Student: The target is a helix-turn-helix domain protein from Taylorella asinigenitalis, and the design is an 85-residue minibinder.

Target: MKASNFDVDSILNALIQDDPELKNHKKELKASLIQCKNKVFARKTVIDKNRVSNIRKKVGLSQSQFANQIGVSTSTLKSWEQGQRNPSGCALKLLNLIEKRPEIIDDL

Starting design: SLPARRELVEFDADWVVESPLLRAYFERMRGKPGSRGPRAFQGSVLSEFPEKAEAARIELAELGELPEAEAQAMVDELLAAADAQ

Co-folded model of the target and the binder:
Amino acid sequence: MKASNFDVDSILNALIQDDPELKNHKKELKASLIQCKNKVFARKTVIDKNRVSNIRKKVGLSQSQFANQIGVSTSTLKSWEQGQRNPSGCALKLLNLIEKRPEIIDDL
Amino acid sequence: SLPARRELVEFDADWVVESPLLRAYFERMRGKPGSRGPRAFQGSVLSEFPEKAEAARIELAELGELPEAEAQAMVDELLAAADAQ
Repeated sequence: MKASNFDVDSILNALIQDDPELKNHKKELKASLIQCKNKVFARKTVIDKNRVSNIRKKVGLSQSQFANQIGVSTSTLKSWEQGQRNPSGCALKLLNLIEKRPEIIDDL
Repeated sequence: SLPARRELVEFDADWVVESPLLRAYFERMRGKPGSRGPRAFQGSVLSEFPEKAEAARIELAELGELPEAEAQAMVDELLAAADAQ
């Protein structure tokens, strides 16, 4: 199975295989890799919120208009665009579809 | 243009990797074939953004109109941006 997770121990072992002297800094390197993992997940949240806003702007609707068309509250849409909540379930599938085929917004 | 390219650049190695020891390691391994650590790190970062990886792969499939060297440079740049180097 392909790794879909940030596996700190696997990366650390690979680093030490490349440069055995890093074995003397194992705890520091592990802490640094954990810090990298945390920053990656924080940045993922930022990108996800920008994506919802970009989809809405692509179809040319205000927050209230877009929320109405996709069947969510304006408060819910704002929370997605601010990164406080992430779309899931049917909403995520609908957003994916609108991203690929913006013209369907007129049929909703 | 590549729709996710700017956002991949925002995951630049300088932003993600703050440890001087880890930065020095990545710099030493730069361009060394067979290095395991940079590949493992890059794969781990990219695995957390599968839609951006898929968008990049679609854009690369459309690069058939570019000279091979330019297409490879774009692939290397995207992977380097995801590599946190």

How does the design sit on the target?

Tutor: Every structure and outcome here is computed rather than measured, with effects on binding read from predicted complexes. In a binder loop, Trp15, Val16, Glu18 and Ser19 meet the target stretch from Ser32 to Arg43. On binder helix 2, Leu21 and Leu22 rest against target Leu29, Tyr25 hydrogen-bonds to target Asp18, and Arg28 pairs with target Asp19. Helix 3 sets the binder's Phe41 among target Phe6, Ile11, Leu33 and Cys36, then runs on toward target Val40 and Lys44.

Student: Taking that as the template, meaning the best design so far, what does leucine in place of Phe11 do?

Tutor: It is predicted to be neutral. Neither side chain at this loop position holds a lasting contact with the target, and the template keeps phenylalanine.

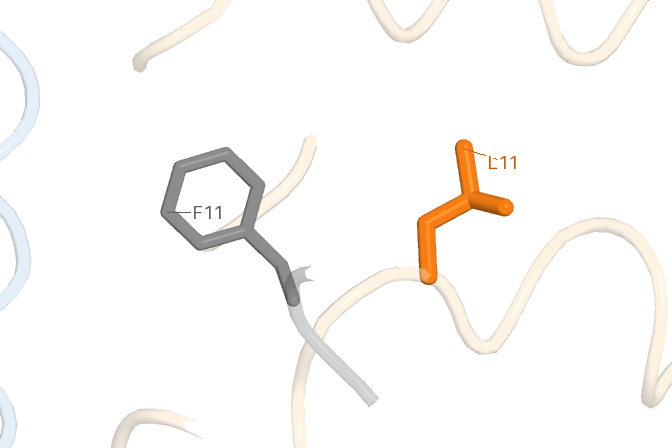
Leucine (orange) in place of Phe11 (gray), with no target residue, blue in these close-ups, near enough to draw. Dashes in these pictures mark polar contacts in a single prediction; the description keeps to bonds found in a majority of the models.

Student: What about methionine in place of Glu48?

Tutor: Computed binding goes up, and this mutant becomes the template. The glutamate, on helix 3, lies against target Asn5, Val40 and Phe41. Methionine keeps the latter two and the backbone hydrogen bond to target Lys44, and also leans on that lysine. A flexible nonpolar chain probably suits this greasy patch better than a charge does.

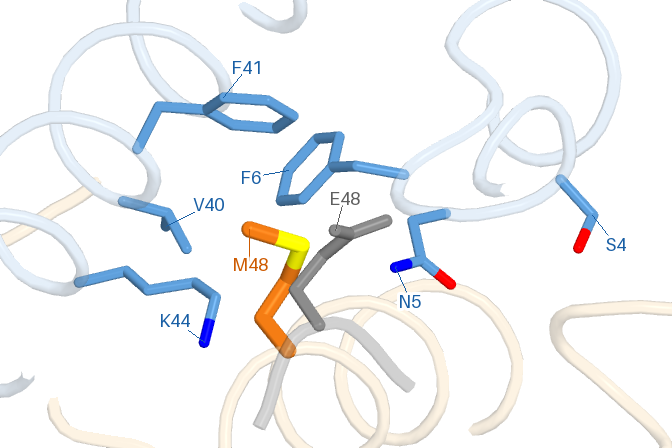
Methionine in place of Glu48, beside target Val40, Phe41 and Lys44.

Student: And leucine in place of Glu62?

Tutor: The mutant ranks about the same, so the template stands. This helix 4 position has no persistent target contact with either residue.

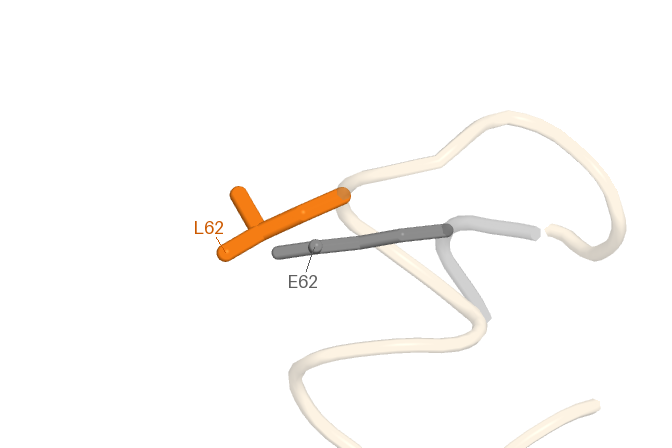
Leucine in place of Glu62, with no target residue close enough to show.

Student: How does methionine in place of Gly37 fare?

Tutor: It ranks far worse. The glycine, on helix 3, hydrogen-bonds through its backbone to target Asp18, whereas the mutant cannot be placed reliably on the target. The helix may approach too closely here to leave room for a long side chain.

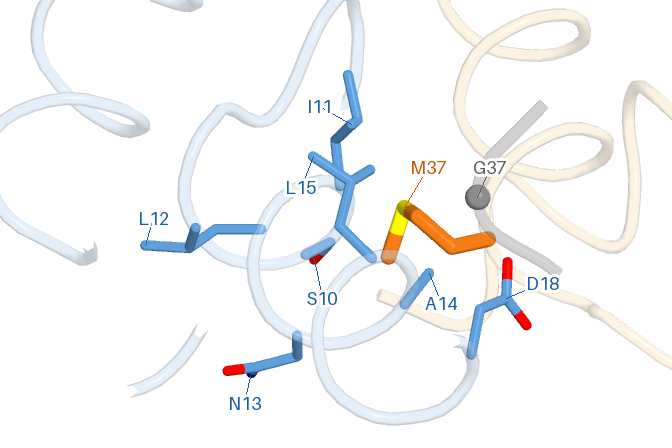
Methionine in place of Gly37, laid onto the earlier pose near target Ile11, Ala14, Leu15 and Asp18.

Student: What about phenylalanine in place of Gly37?

Tutor: That is predicted to be strongly deleterious too. Again, glycine's close approach to target Asp18 gives way to an uncertain arrangement. Both a flexible and an aromatic side chain fare badly, which suggests that bulk is the trouble. Glycine stays.

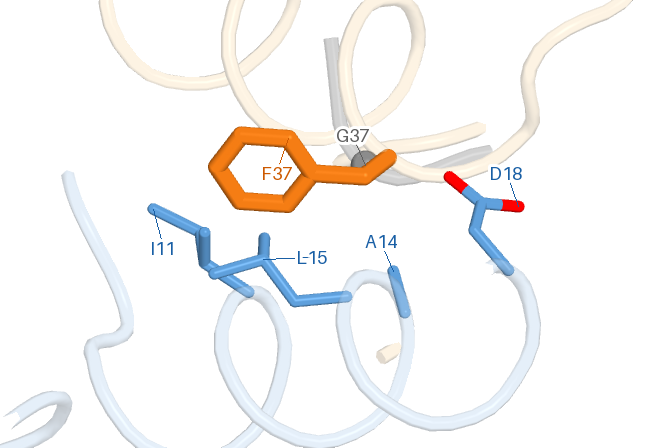
Phenylalanine in place of Gly37, laid onto the earlier pose near target Ile11, Ala14, Leu15 and Asp18.

Student: What happens with aspartate in place of Glu51?

Tutor: Computed binding is about unchanged. On helix 4, glutamate only grazes target Arg51, while aspartate lies against it and forms a salt bridge. Meanwhile, binder Met48 loses its packing and backbone hydrogen bond with target Lys44. The gain and losses may cancel, and the change is not kept.

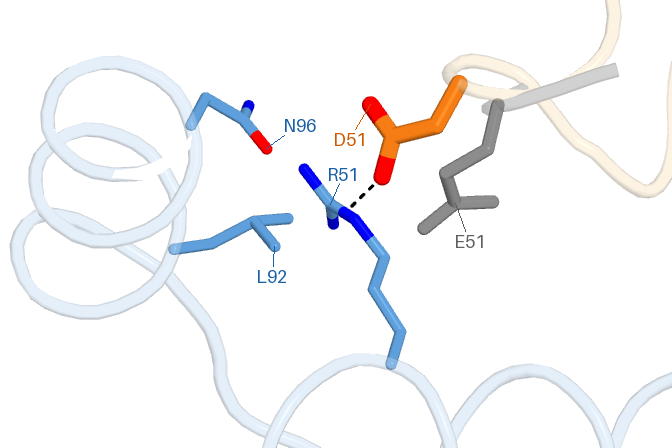
Aspartate in place of Glu51, with target Arg51, Leu92 and Asn96.

Student: And tyrosine in place of Glu18?

Tutor: The predicted effect is negative. This loop glutamate hydrogen-bonds to target Gln35 and makes a salt bridge with target Lys39. Tyrosine cannot supply that charge, which is a plausible cause, though the mutant's placement is too uncertain to describe its contacts.

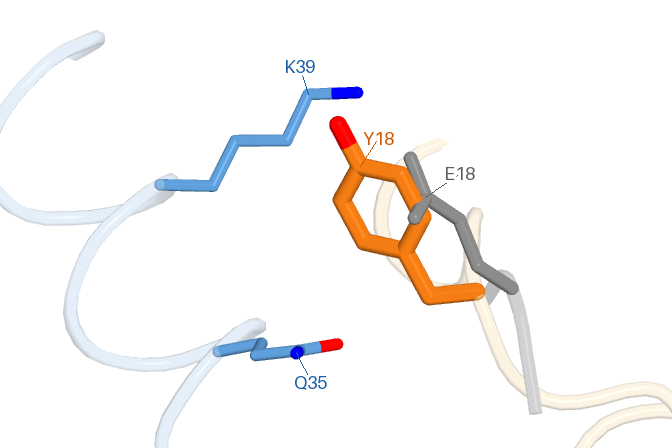
Tyrosine in place of Glu18, with target Gln35 and Lys39.

Student: What does phenylalanine in place of Lys52 do?

Tutor: This mutant is predicted to bind more tightly and becomes the template. The helix 4 lysine has no settled partner, but the ring lies on target Val40 and Lys44. It likely extends the nonpolar interface while removing a positive charge near a target lysine. Elsewhere, binder Leu8, Leu22 and Ser44 pick up target Ile47, Leu29 and Ile11, respectively, while binder Arg36 leaves target Ala14 and binder Met48 lets go of target Lys44.

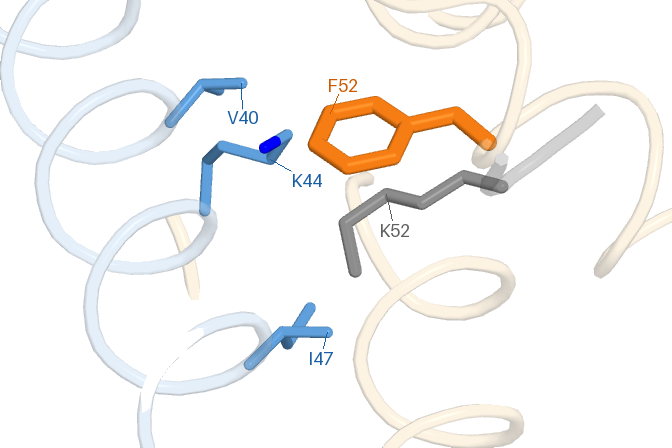
Phenylalanine in place of Lys52, near target Val40, Lys44 and Ile47.

Student: How about asparagine in place of Phe49?

Tutor: Computed binding goes down. From the loop after helix 3, phenylalanine touches target Phe41 and Lys44, and asparagine retains only the lysine. Binder Leu8 also loses target Ile47, and the template's salt bridge from binder Glu51 to target Lys44 disappears. A small polar group seems a poor substitute for contact between two rings.

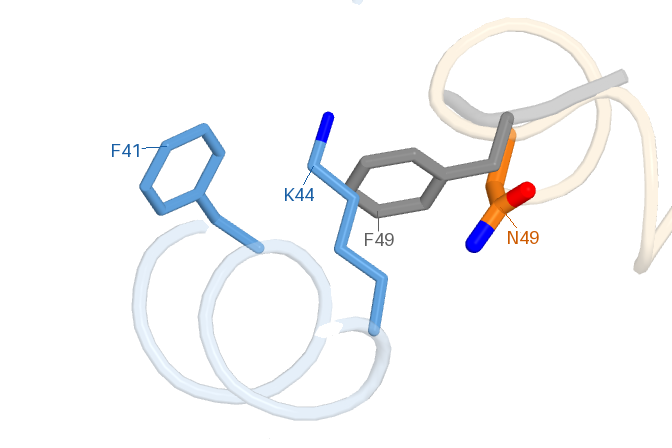
Asparagine in place of Phe49, beside target Phe41 and Lys44.

Student: And isoleucine in place of Met48?

Tutor: It ranks worse, so methionine stays. Both touch target Phe6, Val40 and Phe41, and isoleucine even adds target Lys44. However, binder Leu8 again loses target Ile47, and binder Glu51 its salt bridge. Being nonpolar is apparently not enough here, and branching near the backbone may disturb how neighbouring residues sit.

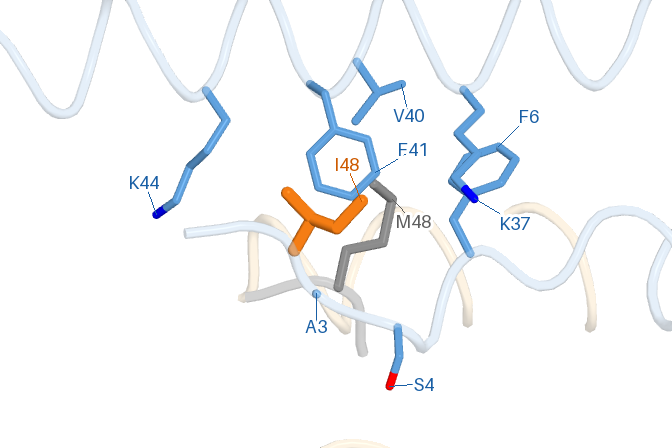
Isoleucine in place of Met48, among target Phe6, Val40, Phe41 and Lys44.

Student: What comes of lysine in place of Val16?

Tutor: The predicted effect is neutral, and valine is retained. In the loop, valine rests on target Cys36, while lysine finds no regular partner. Binder Trp15 loses its backbone hydrogen bond to target Lys39, and binder Phe52 replaces Leu8 against target Ile47. These contacts do not explain why the losses cost so little.

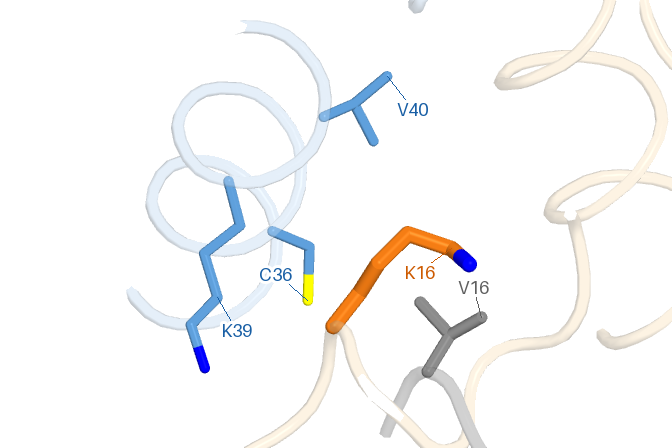
Lysine in place of Val16, near target Cys36, Lys39 and Val40.

Student: What about phenylalanine in place of the binder's Leu22?

Tutor: Computed binding falls sharply. Leucine on helix 2 sits against target Leu29, but with phenylalanine no dependable complex emerges. The ring may be too large for the space between the helices.

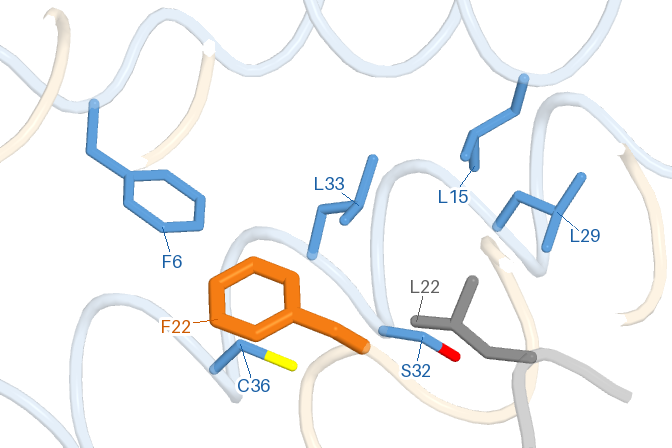
Phenylalanine in place of binder Leu22, laid onto the earlier pose near target Leu15, Leu29, Ser32 and Leu33.

Student: And leucine in place of Ala40?

Tutor: It is predicted to be beneficial and joins the template. Alanine on helix 3 only brushes target Ile11 and Ala14, whereas leucine settles against that isoleucine, probably because it has the reach to cover it. Binder Phe49 also gains target Val40, and binder Phe52 gains target Arg43 and Ile47, although binder Leu8, Leu22 and Ser44 lose the packing they acquired earlier.

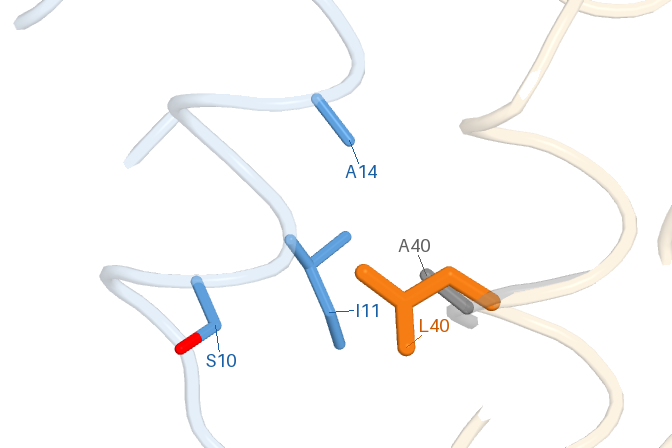
Leucine in place of Ala40, beside target Ser10, Ile11 and Ala14.

Student: On this template, what does leucine in place of Glu62 do?

Tutor: Now it is predicted to be deleterious. Neither residue holds on to the target, yet the binder shifts. Its Leu22 meets target Leu29, Ser32 and Leu33, while its Glu51 stops resting on target Lys44 and moves away from target Asp48. The contacts give no clear cause, but a change that is neutral on one template need not be neutral on another.

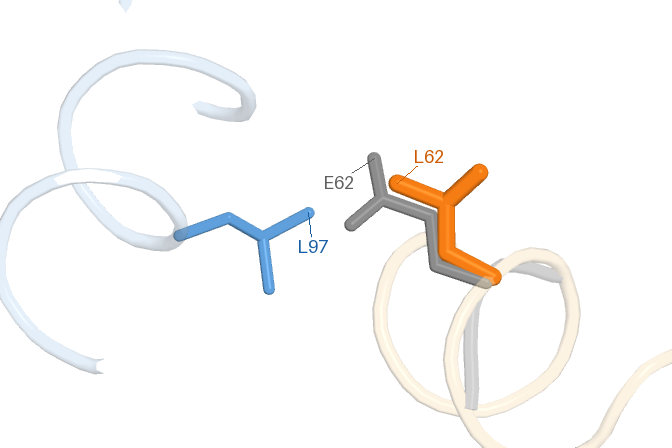
Leucine in place of Glu62, with target Leu97 and the old binder laid onto the new pose.

Student: How does tyrosine in place of Arg36 fare?

Tutor: The mutant is predicted to bind more weakly. Both residues make the backbone hydrogen bond from helix 3 to target Asp18, and tyrosine adds contact with target Ala14. Binder Tyr25 gains target Asp19 and binder Leu40 gains target Ser10, but binder Phe52 loses target Arg43. Perhaps the positive charge is useful near the target's two aspartates, although the contacts do not establish that.

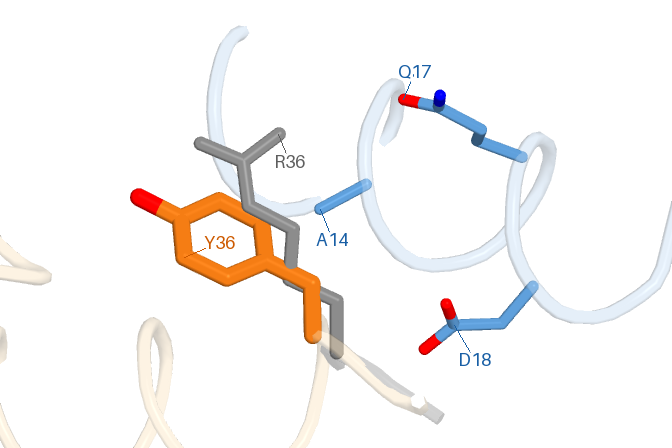
Tyrosine in place of Arg36, near target Ala14, Gln17 and Asp18.

Student: What about glutamine in place of Glu51?

Tutor: It ranks worse. In this template, glutamate lies along target Lys44 and forms a salt bridge with it, despite the like charge of target Asp48 nearby. Glutamine trades this for a hydrogen bond to that aspartate, and binder Ser47 gains hydrogen bonds to target Asn5. Since aspartate is neutral on an earlier template, the negative charge seems to be what is worth keeping.

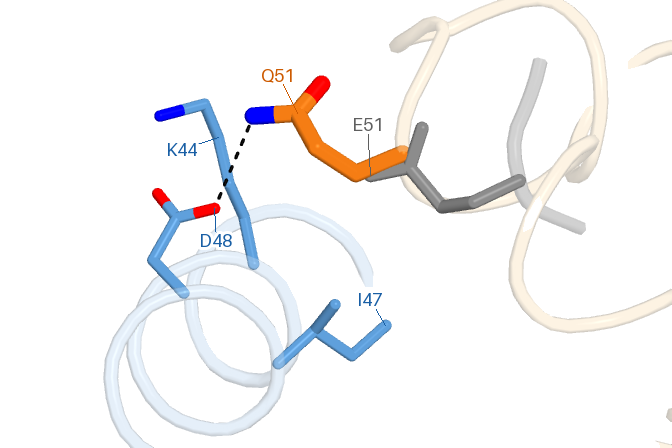
Glutamine in place of Glu51, with target Lys44, Ile47 and Asp48.

Student: And aspartate in place of Leu63?

Tutor: Computed binding holds level. Neither residue at this helix 4 position engages the target consistently, and the template is unchanged.

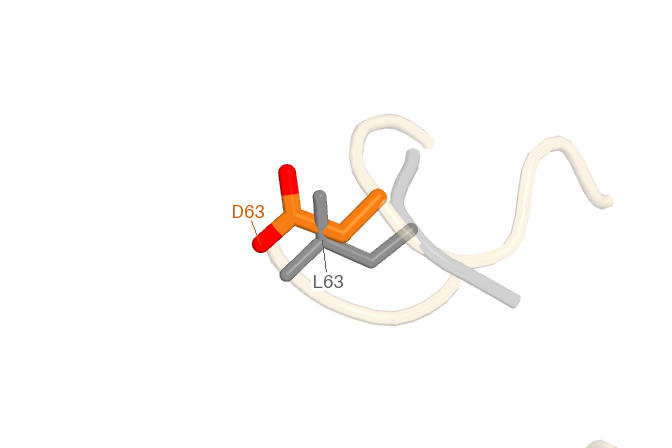
Aspartate in place of Leu63, with no target residue near enough to draw.

Student: What happens with asparagine in place of Ser19?

Tutor: It is predicted to be neutral, so serine remains. The loop serine hydrogen-bonds to target Ser32, while asparagine rests on that residue and bonds to target Glu28 instead. Binder Leu21 moves from target Glu28 to the target's Leu22, the binder's own Leu22 regains target Leu29, and binder Phe52 loses target Arg43. It looks like an even exchange.

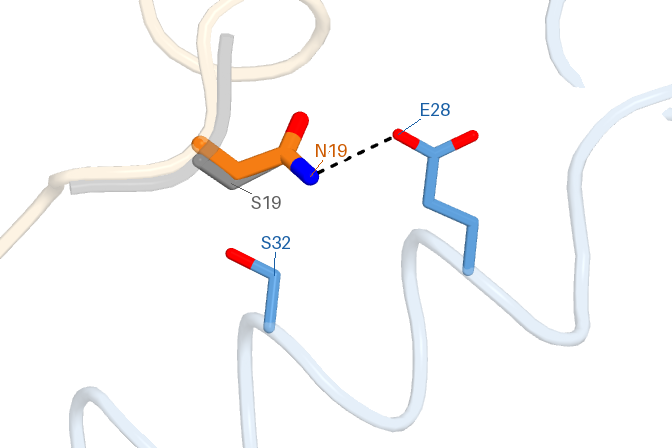
Asparagine in place of Ser19, beside target Glu28 and Ser32.

Student: How about isoleucine in place of the binder's Leu22?

Tutor: The predicted effect is strongly negative. Leucine here lightly touches target Leu15, Leu29, Ser32, Leu33 and Cys36, while isoleucine presses on target Leu29 and Leu33. Binder Val17 and Leu40 gain target Cys36 and Ser10, respectively, but binder Ser19 loses its hydrogen bond, and binder Trp15 and Met48 come off target Val40 and Lys37. Given the phenylalanine result, this site seems to need leucine's particular shape.

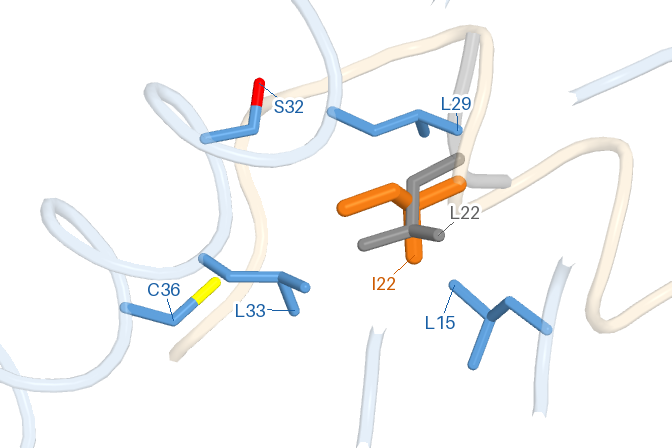
Isoleucine in place of binder Leu22, among target Leu15, Leu29, Ser32, Leu33 and Cys36.

Student: Which design is best overall?

Tutor: The one with leucine in place of Ala40, methionine in place of Glu48 and phenylalanine in place of Lys52. It ranks far better than the start, and its interface is predicted with moderate confidence.

Final design: SLPARRELVEFDADWVVESPLLRAYFERMRGKPGSRGPRLFQGSVLSMFPEFAEAARIELAELGELPEAEAQAMVDELLAAADAQ

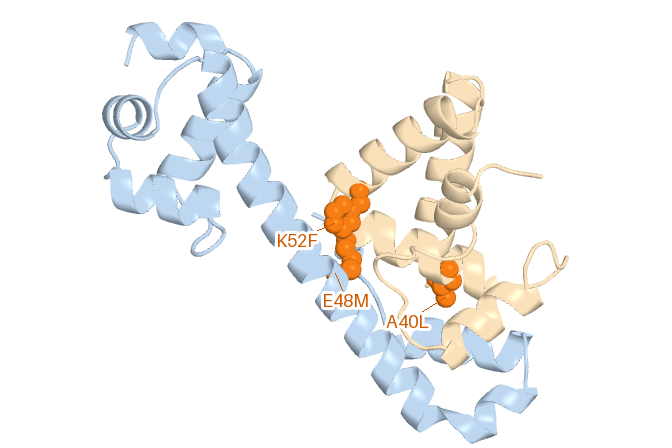
The final complex, with the target pale blue, the binder pale orange and the side chains that differ from the start as orange spheres.

Student: So what does this target want from a binder?

Tutor: The predictions favor nonpolar side chains over its nonpolar surfaces. Binder Leu40 and Phe41 cover target Ile11, with the ring also reaching target Phe6, Leu33 and Cys36. Around target Val40, Phe41 and Lys44, the preferred binder residues are an unbranched methionine at 48 and aromatic rings at 49 and 52.

They also favor keeping the polar anchors: acidic side chains at binder positions 18 and 51 facing target Lys39 and Lys44, and arginine at binder position 36. Binder Tyr25 and Arg28 hold target Asp18 and Asp19 in both the starting and final designs, though no mutant tests them.

The changes to avoid most are bulk at binder Gly37 and a ring or an early branch at binder Leu22. Removing those acidic charges or putting a small polar residue at 49 also lowers computed binding, while the changes at binder positions 11, 62 and 63, which lack lasting target contacts, bring no predicted gain.